Scientist: How does a binder cover the nonpolar patches on a helical surface while accommodating the lysine, arginine and glutamate side chains among them? That is the problem at this site on a type II toxin-antitoxin system VapC family toxin.

The target sequence is: MKRYVLDSYALIAYAKNEKGAEEVAGLLSKALHNEAELFLCVINWGEIYYITLRTQGKDKAELFRATLARYPITIVEANKELTLQAAQFKAFHKMSFADAFAAALAKNRKSVLVTGDKEFKSLESEIKINWL

The starting minibinder, of 93 residues, is: NEEKEEEILEIIDKAFNELAEASEKNPKKPSEDLINSFIDKIEKKIKNPELKENIRQLLGALKSFGGMSPAQYEVIKEILKKDVREVYKEEDQ

In silico complex, binder last:
């Protein structure tokens, strides 16, 4: 069974039906049929929440939180080991710390990172990326 | 009873098939009125308060966050059917 890490870009693209949305929906359908495992780092989960809260208000952020919890996505907590790997990516690559956590999770869980965020370009030699 | 589960699953299938058919012509511009109509239809047929809330949340997210495609409708339909099966499994206990 293939393993994928979704970042904030991938989930927002799905929710807004933007470029890559159909590919993410396909992965979600595979997960519902036990043909894929999908992971989201809790840091990236929080990133989606605060972006929604800031741009659309508390009611919609809570709606997004409640509906996301019903999707076949495993939210992975950030422990010291994952944080150390994220810090190493952040130290040597130009990316946000939140993006570094998505990359760290992909490496830690031997998963393909699903994103359209160009900040991950410098990591192609270290992790597998499915570009949206 | 057990008839309720199957009836609810059929209501969900029928509603989402209609929504998917309507979106085939305009996949980038989902109709809020059509989604609201499905919410109203489903709420009149389903009495379980937990299922009603789950349906409102998922369909409300459709209205709030942008356009929908047939693939997204299929994902949401599958989630809702799983929720229905879980609720009626618990009620049998």
């Amino acid at each position: 069974m293939k393993r994928y890490v979704l970042d904030s870009y991938a989930l927002i693209a799905y929710a807004k039906n933007e470029k890559g949305a159909e590919e993410v929906a396909g992965l979600l359908s595979k997960a519902l049929h036990n043909e894929a495992e999908l992971f989201l780092c809790v840091i990236n989960w929080g990133e989606i929440y605060y972006i929604t809260l800031r741009t659309q208000g508390k009611d919609k952020a809570e709606l997004f939180r409640a509906t996301l919890a019903r999707y076949p996505i495993t939210i992975v907590e950030a422990n010291k080991e994952l944080t150390l790997q994220a810090a190493q990516f952040k130290a040597f690559h130009k990316m946000s710390f939140a993006d570094a956590f998505a990359a760290a999770l992909a490496k830690n869980r031997k998963s393909v990172l699903v994103t359209g965020d160009k900040e991950f370009k410098s990591l192609e030699s270290e992790i597998k990326i499915n570009w949206l | 009873n057990e008839e309720k589960e199957e009836e609810i699953l059929e209501i969900i299938d029928k509603a989402f098939n209609e929504l998917a058919e309507a979106s085939e012509k305009n996949p980038k511009k989902p109709s809020e009125d059509l989604i609201n109509s499905f919410i109203d239809k489903i709420e009149k047929k389903i009495k379980n308060p937990e299922l009603k809330e789950n349906i409102r949340q998922l369909l409300g997210a459709l209205k709030s966050f942008g356009g929908m495609s047939p693939a997204q409708y299929e994902v949401i339909k599958e989630i809702l059917k799983k929720d229905v099966r879980e609720v009626y499994k618990e009620e049998d206990q």

Colleague: It uses its third and fourth helices. Binder Phe65 lies against target Leu63, Phe64 and their neighbors, binder Val75 and Ile79 meet target Tyr71, and binder Asp83 forms a salt bridge with target Arg70. Every structure here, and every gain, loss or tie, is computed rather than measured. Each mutant is built from and compared with the reference, the best design so far.

Scientist: Would the L58H mutant outcompete the starting design for the target?

Colleague: Plausibly not; they are predicted to be evenly matched. On helix 3, histidine rests against target Thr67 and Arg70 as leucine does, although binder Ala61 loses target Thr67 and binder Phe65 loses target Phe64. Leucine stays.

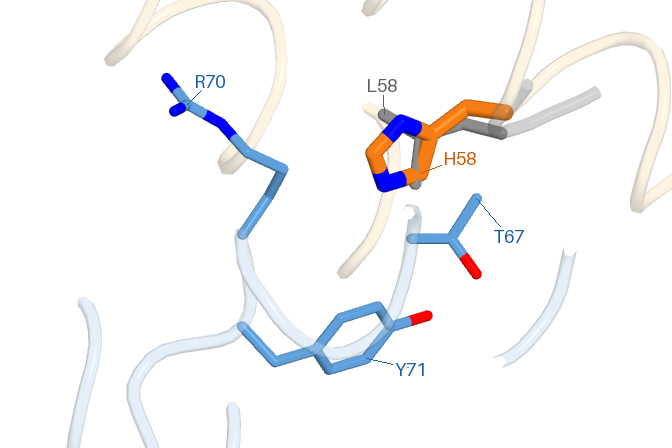
L58H beside target Thr67, Arg70 and Tyr71, with the old side chain gray, the new one orange and target residues blue. The close-ups each come from a single predicted structure, whose polar contacts are dashed; the text follows the consensus of the predictions, so the two can differ.

Scientist: Would Q57Y bind any differently from the reference?

Colleague: Yes, more weakly, by prediction. Gln57 on helix 3 only grazes the target. Tyrosine reaches target Ala66 and makes a backbone hydrogen bond with Thr67, but binder Leu58 leaves that threonine and binder Phe65 leaves target Lys60. Fitting the ring may disturb its neighbors.

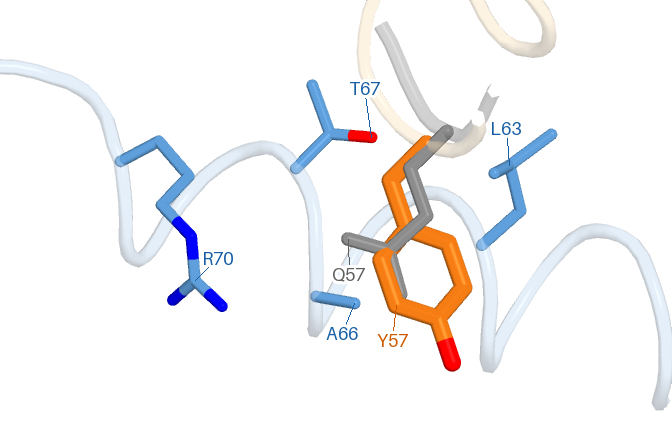
Q57Y with target Leu63, Ala66, Thr67 and Arg70.

Scientist: What would you expect from L58K+A61L?

Colleague: Expect much weaker binding, most likely. Both original helix 3 residues touch target Thr67, and binder Leu58 also meets target Arg70. The mutant cannot be placed reliably, so crowding, or repulsion between lysine and arginine, is only conjecture.

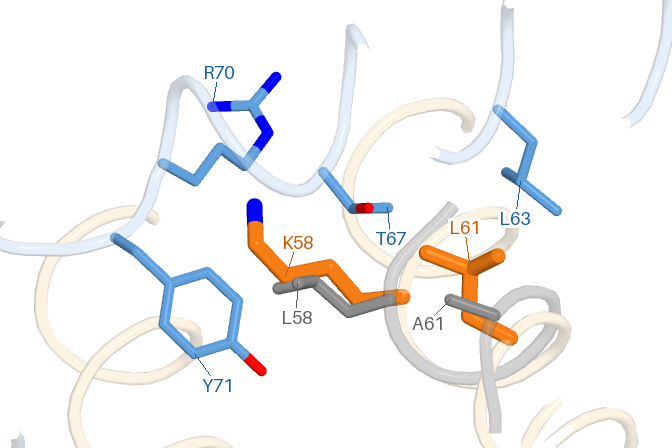
L58K+A61L laid onto the reference pose, near target Leu63, Thr67, Arg70 and Tyr71.

Scientist: What's the binding outcome of A61L alone?

Colleague: A predicted reduction. Leucine keeps alanine's contact with target Thr67, but binder Phe65 loses target Lys60. The helices may sit too close here for a larger side chain.

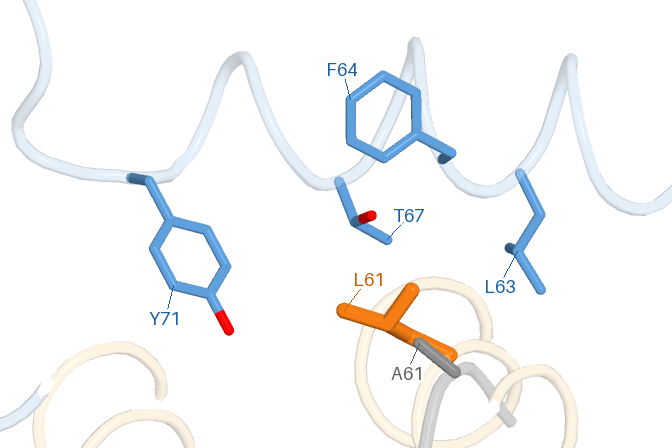
A61L with target Leu63, Phe64, Thr67 and Tyr71.

Scientist: Is binding lost with N54V?

Colleague: No, it's predicted to be preserved. Valine on helix 3 still leans on target Arg70 but cannot make asparagine's hydrogen bond to it, and binder Leu58 loses target Thr67. That bond seems dispensable, though without a gain Asn54 stays.

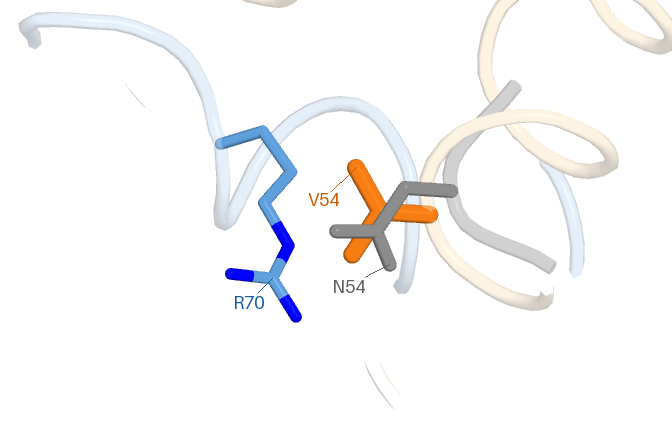
N54V beside target Arg70.

Scientist: How would Q57N+K82R change the interaction?

Colleague: It is predicted to strengthen it, and this becomes the reference. The shorter Asn57 settles against target Leu63 and Ala66, with a backbone hydrogen bond to Thr67. On helix 4, where lysine has no lasting contact, Arg82 lies along target Leu32 and hydrogen bonds to the backbone of target Arg70. These gains apparently outweigh the nearby like charges and binder Leu58's loss of target Thr67. Neither substitution can be credited alone.

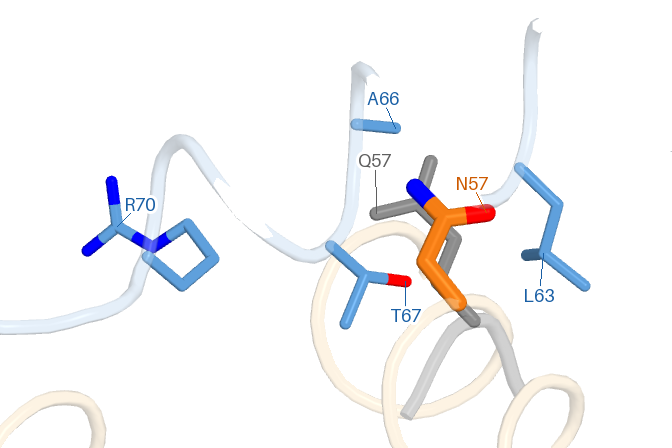
Q57N with target Leu63, Ala66, Thr67 and Arg70.

Scientist: Would S64A outcompete this new reference?

Colleague: Plausibly not; their computed binding is similar. Alanine on helix 3 keeps serine's contact with target Lys60 and adds a backbone hydrogen bond, while binder Ala61 gains target Leu63. The hydroxyl appears unnecessary.

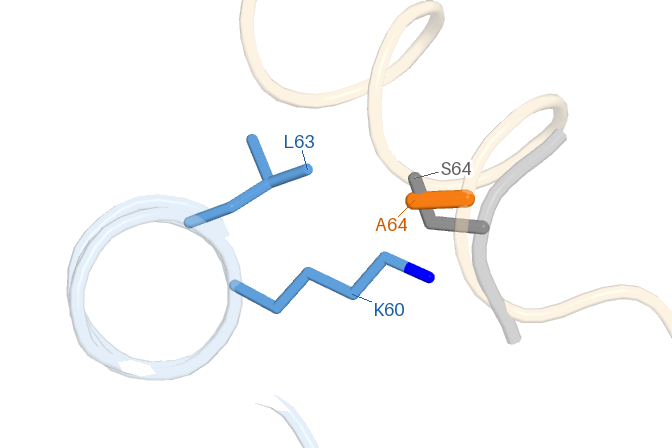
S64A beside target Lys60 and Leu63.

Scientist: Would S64T bind any differently?

Colleague: No, essentially no differently in the prediction. Threonine, with its extra methyl group, touches target Leu63 as well as Lys60, to no evident benefit. Ser64 stays.

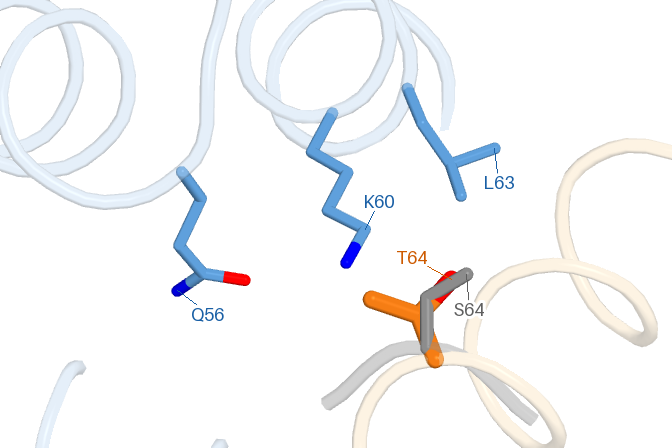
S64T with target Gln56, Lys60 and Leu63.

Scientist: What would you expect from M68S?

Colleague: Expect stronger binding, probably, and Ser68 is carried forward. In the binder's loop between helices 3 and 4, methionine brushes target Ala15 and Asn17, and serine brushes only Asn17. The contacts don't explain the gain.

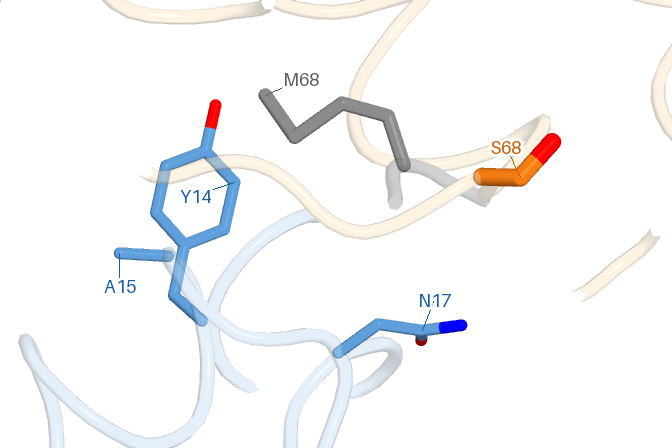
M68S near target Tyr14, Ala15 and Asn17.

Scientist: What's the outcome of N57Q+G66S?

Colleague: A reduction in predicted binding. The restored Gln57 keeps target Leu63 but gives up Ala66 and the bond to Thr67. In the loop, Ser66 bonds to the backbone of target Lys16, whereas glycine just skims Ala15. Binder Ser68 and Gln72 also gain hydrogen bonds, but binder Phe65 trades target Thr52, Gln56 and Lys60 for Ala15. New bonds apparently fail to repay the lost packing.

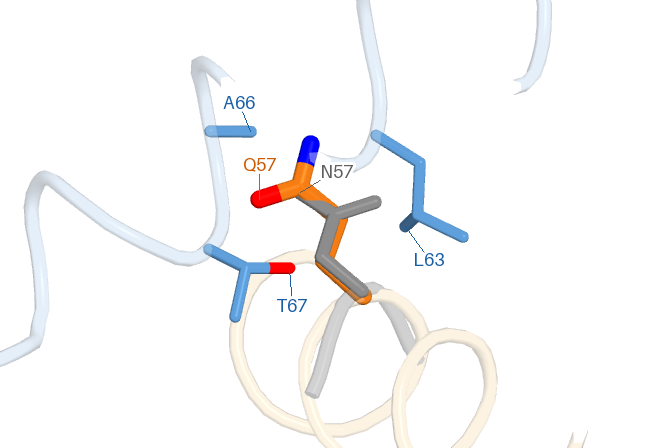
N57Q with target Leu63, Ala66 and Thr67.

Scientist: Is binding lost with A61E+I79V?

Colleague: Yes, modelled binding declines. Glu61 hydrogen bonds to target Thr67 and Tyr71 but loses Leu63, while Val79 on helix 4 keeps isoleucine's contacts with target Leu32, Arg70 and Tyr71. Binder Asn57 loses its hydrogen bond, and binder Phe65 some packing. Partly burying a carboxylate may be costly, but the two effects aren't separated.

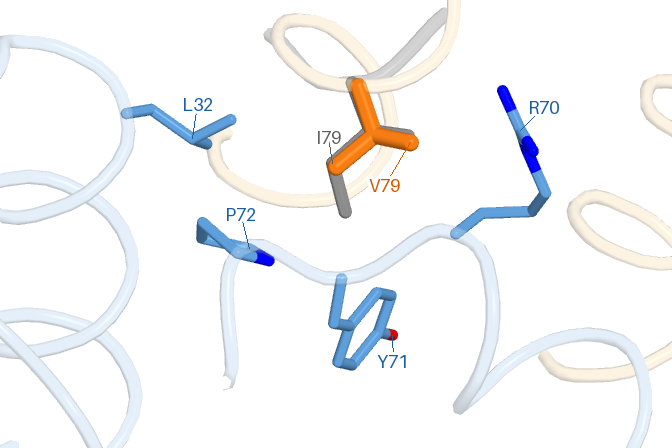
I79V with target Leu32, Arg70, Tyr71 and Pro72.

Scientist: How would A61Y+I79W change the interaction?

Colleague: It is predicted to weaken it greatly. Tyr61 touches target Leu63 and Thr67 as alanine does; Trp79 bonds to target Arg70's backbone but abandons Leu32. Binder Asn57 loses target Ala66 and Thr67, and binder Leu58 loses target Arg70. Two large rings may prevent a close fit.

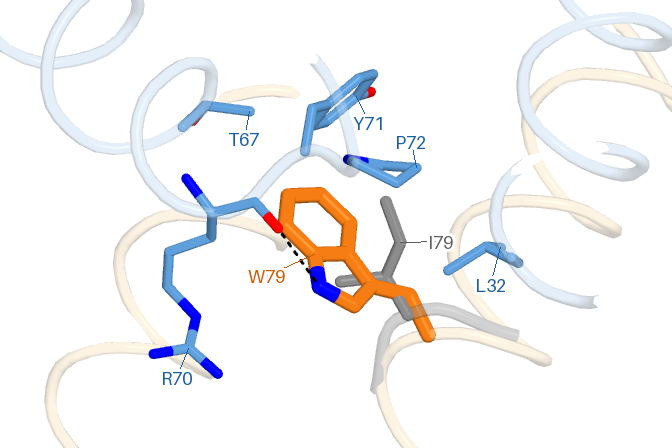
I79W with target Leu32, Thr67, Arg70, Tyr71 and Pro72.

Scientist: Would N57R+A61V outcompete the reference?

Colleague: No, the prediction is that it would lose. Arg57 retains target Leu63 and Ala66 without the bond to Thr67, and Val61 keeps alanine's partners. Binder Leu58 loses target Arg70, although binder Ser64 and Val75 gain contacts. Bulk at 61 is again a suspect, but the arginine may contribute.

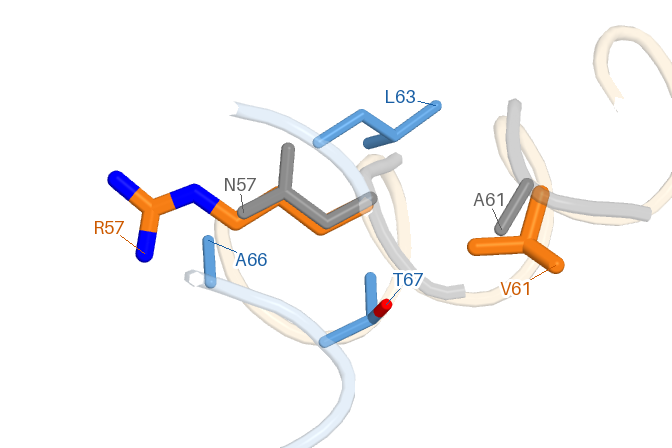
N57R+A61V with target Leu63, Ala66 and Thr67.

Scientist: Would V87T bind any differently?

Colleague: No, computed binding is essentially the same. Neither side chain at this helix 4 position holds a contact with the target, which probably makes the added polarity harmless. Valine stays.

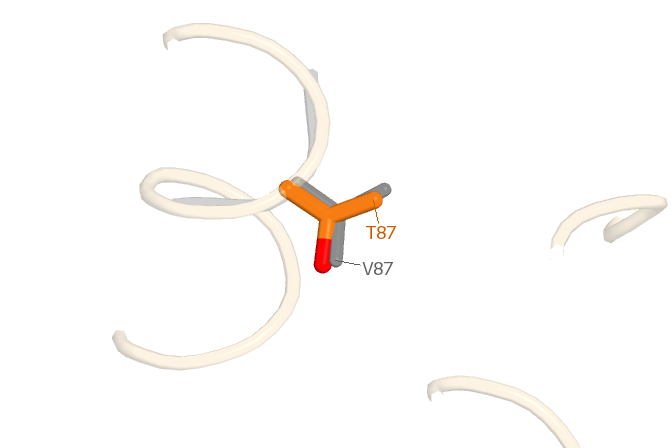
V87T, with no target residue close enough to draw.

Scientist: What would you expect from G67M?

Colleague: Expect stronger binding, probably, so Met67 joins the reference. The loop glycine's backbone bond with target Ala15 gives way to methionine lying against target Tyr14, and a flexible, sulfur-containing side chain suits an aromatic ring. Binder Gln72 gains bonds to the backbones of target Tyr14 and Ala15, which may also help. Binder Ser64 swaps packing on target Lys60 for a backbone bond, and binder Phe65 loses target Thr52.

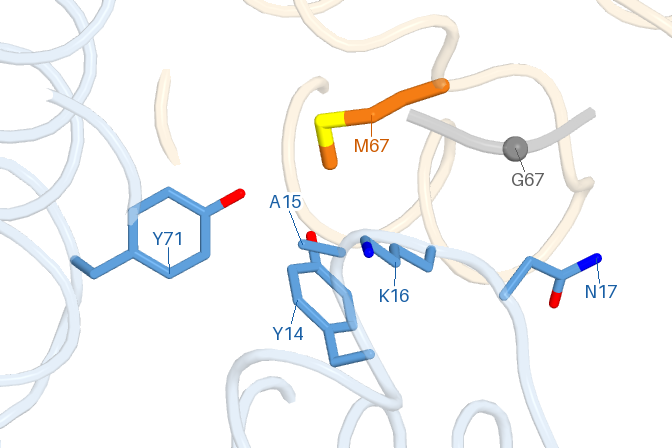
G67M with target Tyr14, Ala15, Lys16, Asn17 and Tyr71.

Scientist: What's the binding outcome of S64R+F65R?

Colleague: A large predicted reduction. Phe65 nestles among target Gln56, Lys60, Leu63 and Phe64, whereas Arg65 merely grazes Ala15. Arg64 touches target Lys60 without serine's backbone bond, and binder Met67 and Val75 both lose target Tyr14. Removing the aromatic anchor probably hurts, as might adding positive charge near a lysine.

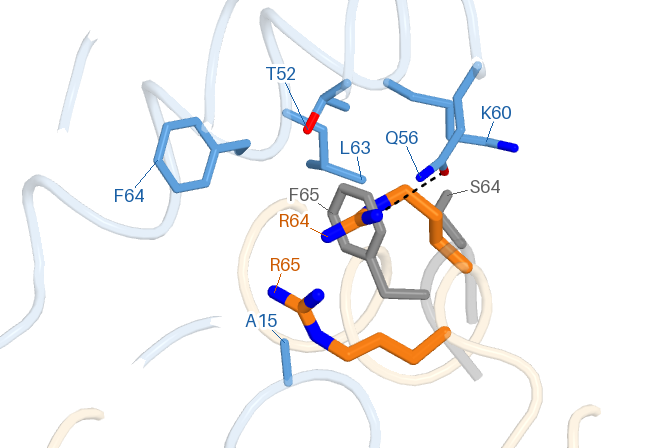
S64R+F65R with target Ala15, Thr52, Gln56, Lys60, Leu63 and Phe64.

Scientist: Is binding lost with A61Y+A71I?

Colleague: Yes, it is expected to decline. Tyr61 adds target Phe64, and Ile71 on helix 4 extends alanine's contact with target Glu22 to Ala21 and Ala25. But binder Phe65 loses target Leu63 and Phe64 while regaining Thr52, and binder Asn57 loses target Ala66. The tyrosine may compete with Phe65 for the same surface.

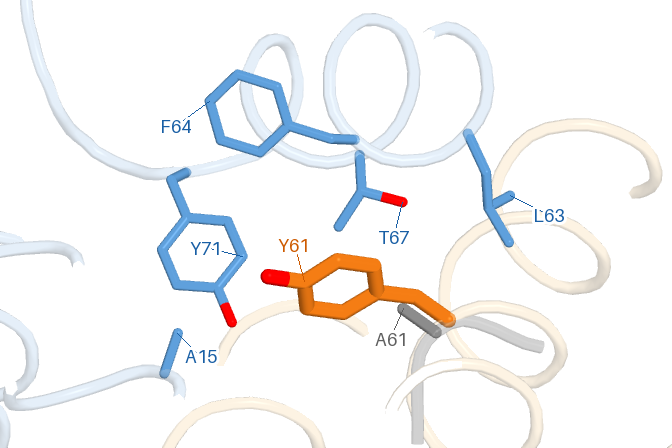
A61Y with target Ala15, Leu63, Phe64, Thr67 and Tyr71.

Scientist: How would Q72I+I76V change the interaction?

Colleague: It likely wouldn't, by prediction, so neither is kept. On helix 4, Ile72 replaces glutamine's hydrogen bonds to target Tyr14 and Ala15 with nonpolar contact, perhaps an even trade. Binder position 76 scarcely reaches the target either way. Binder Met67 shifts from target Tyr14 to Ala15, and binder Phe65 regains target Thr52.

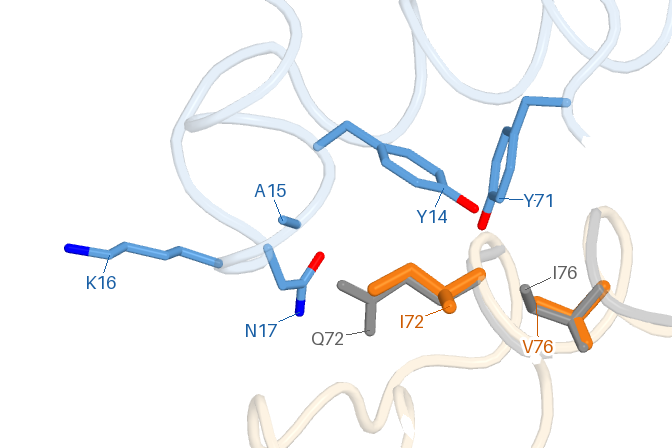
Q72I+I76V with target Tyr14, Ala15, Lys16, Asn17 and Tyr71.

Scientist: Would N57H outcompete the reference?

Colleague: Plausibly not; they look evenly matched as modelled. Histidine keeps target Leu63 and Ala66 and recovers the backbone bond to Thr67, which the current reference lacks, while binder Ala61 loses target Leu63. Asparagine stays.

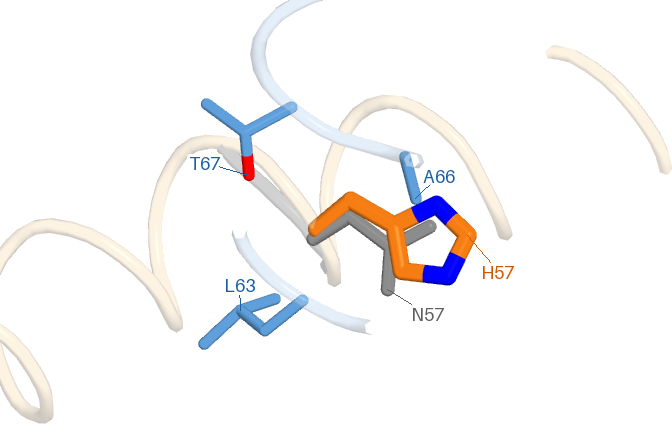
N57H with target Leu63, Ala66 and Thr67.

Scientist: Which design is best overall?

Colleague: The one carrying Q57N+G67M+M68S+K82R. It is predicted to bind far better than the start, with a confidently modelled interface.

Its sequence is: NEEKEEEILEIIDKAFNELAEASEKNPKKPSEDLINSFIDKIEKKIKNPELKENIRNLLGALKSFGMSSPAQYEVIKEILKRDVREVYKEEDQ

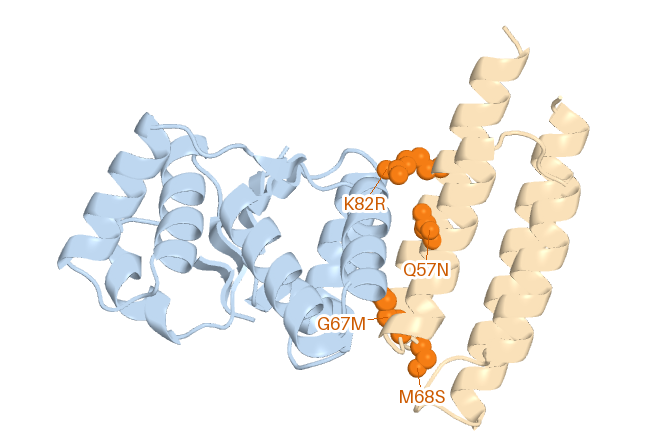
The final complex, with the target pale blue, the binder pale orange and side chains that differ from the start as orange spheres.

Scientist: So what does this target want from a binder?

Colleague: The predictions favor closely fitted nonpolar contacts: an aromatic Phe65 against target Leu63 and Phe64, a small Ala61 against target Thr67, and aliphatic Val75 and Ile79 across target Leu28, Leu32 and Tyr71. Around these, they favor asparagine or histidine at binder position 57, methionine at 67 beside target Tyr14, and serine at 68. Binder Arg82 and Asp83 engage the backbone and charge of target Arg70, respectively, though neither contribution is isolated. Binder positions 54, 58, 64, 72, 76 and 87 tolerate some change.

They disfavor enlarging binder position 61, since every such mutant loses, and also tyrosine at 57 or paired arginines at 64 and 65. Added contacts are no reliable gain when neighboring residues lose theirs.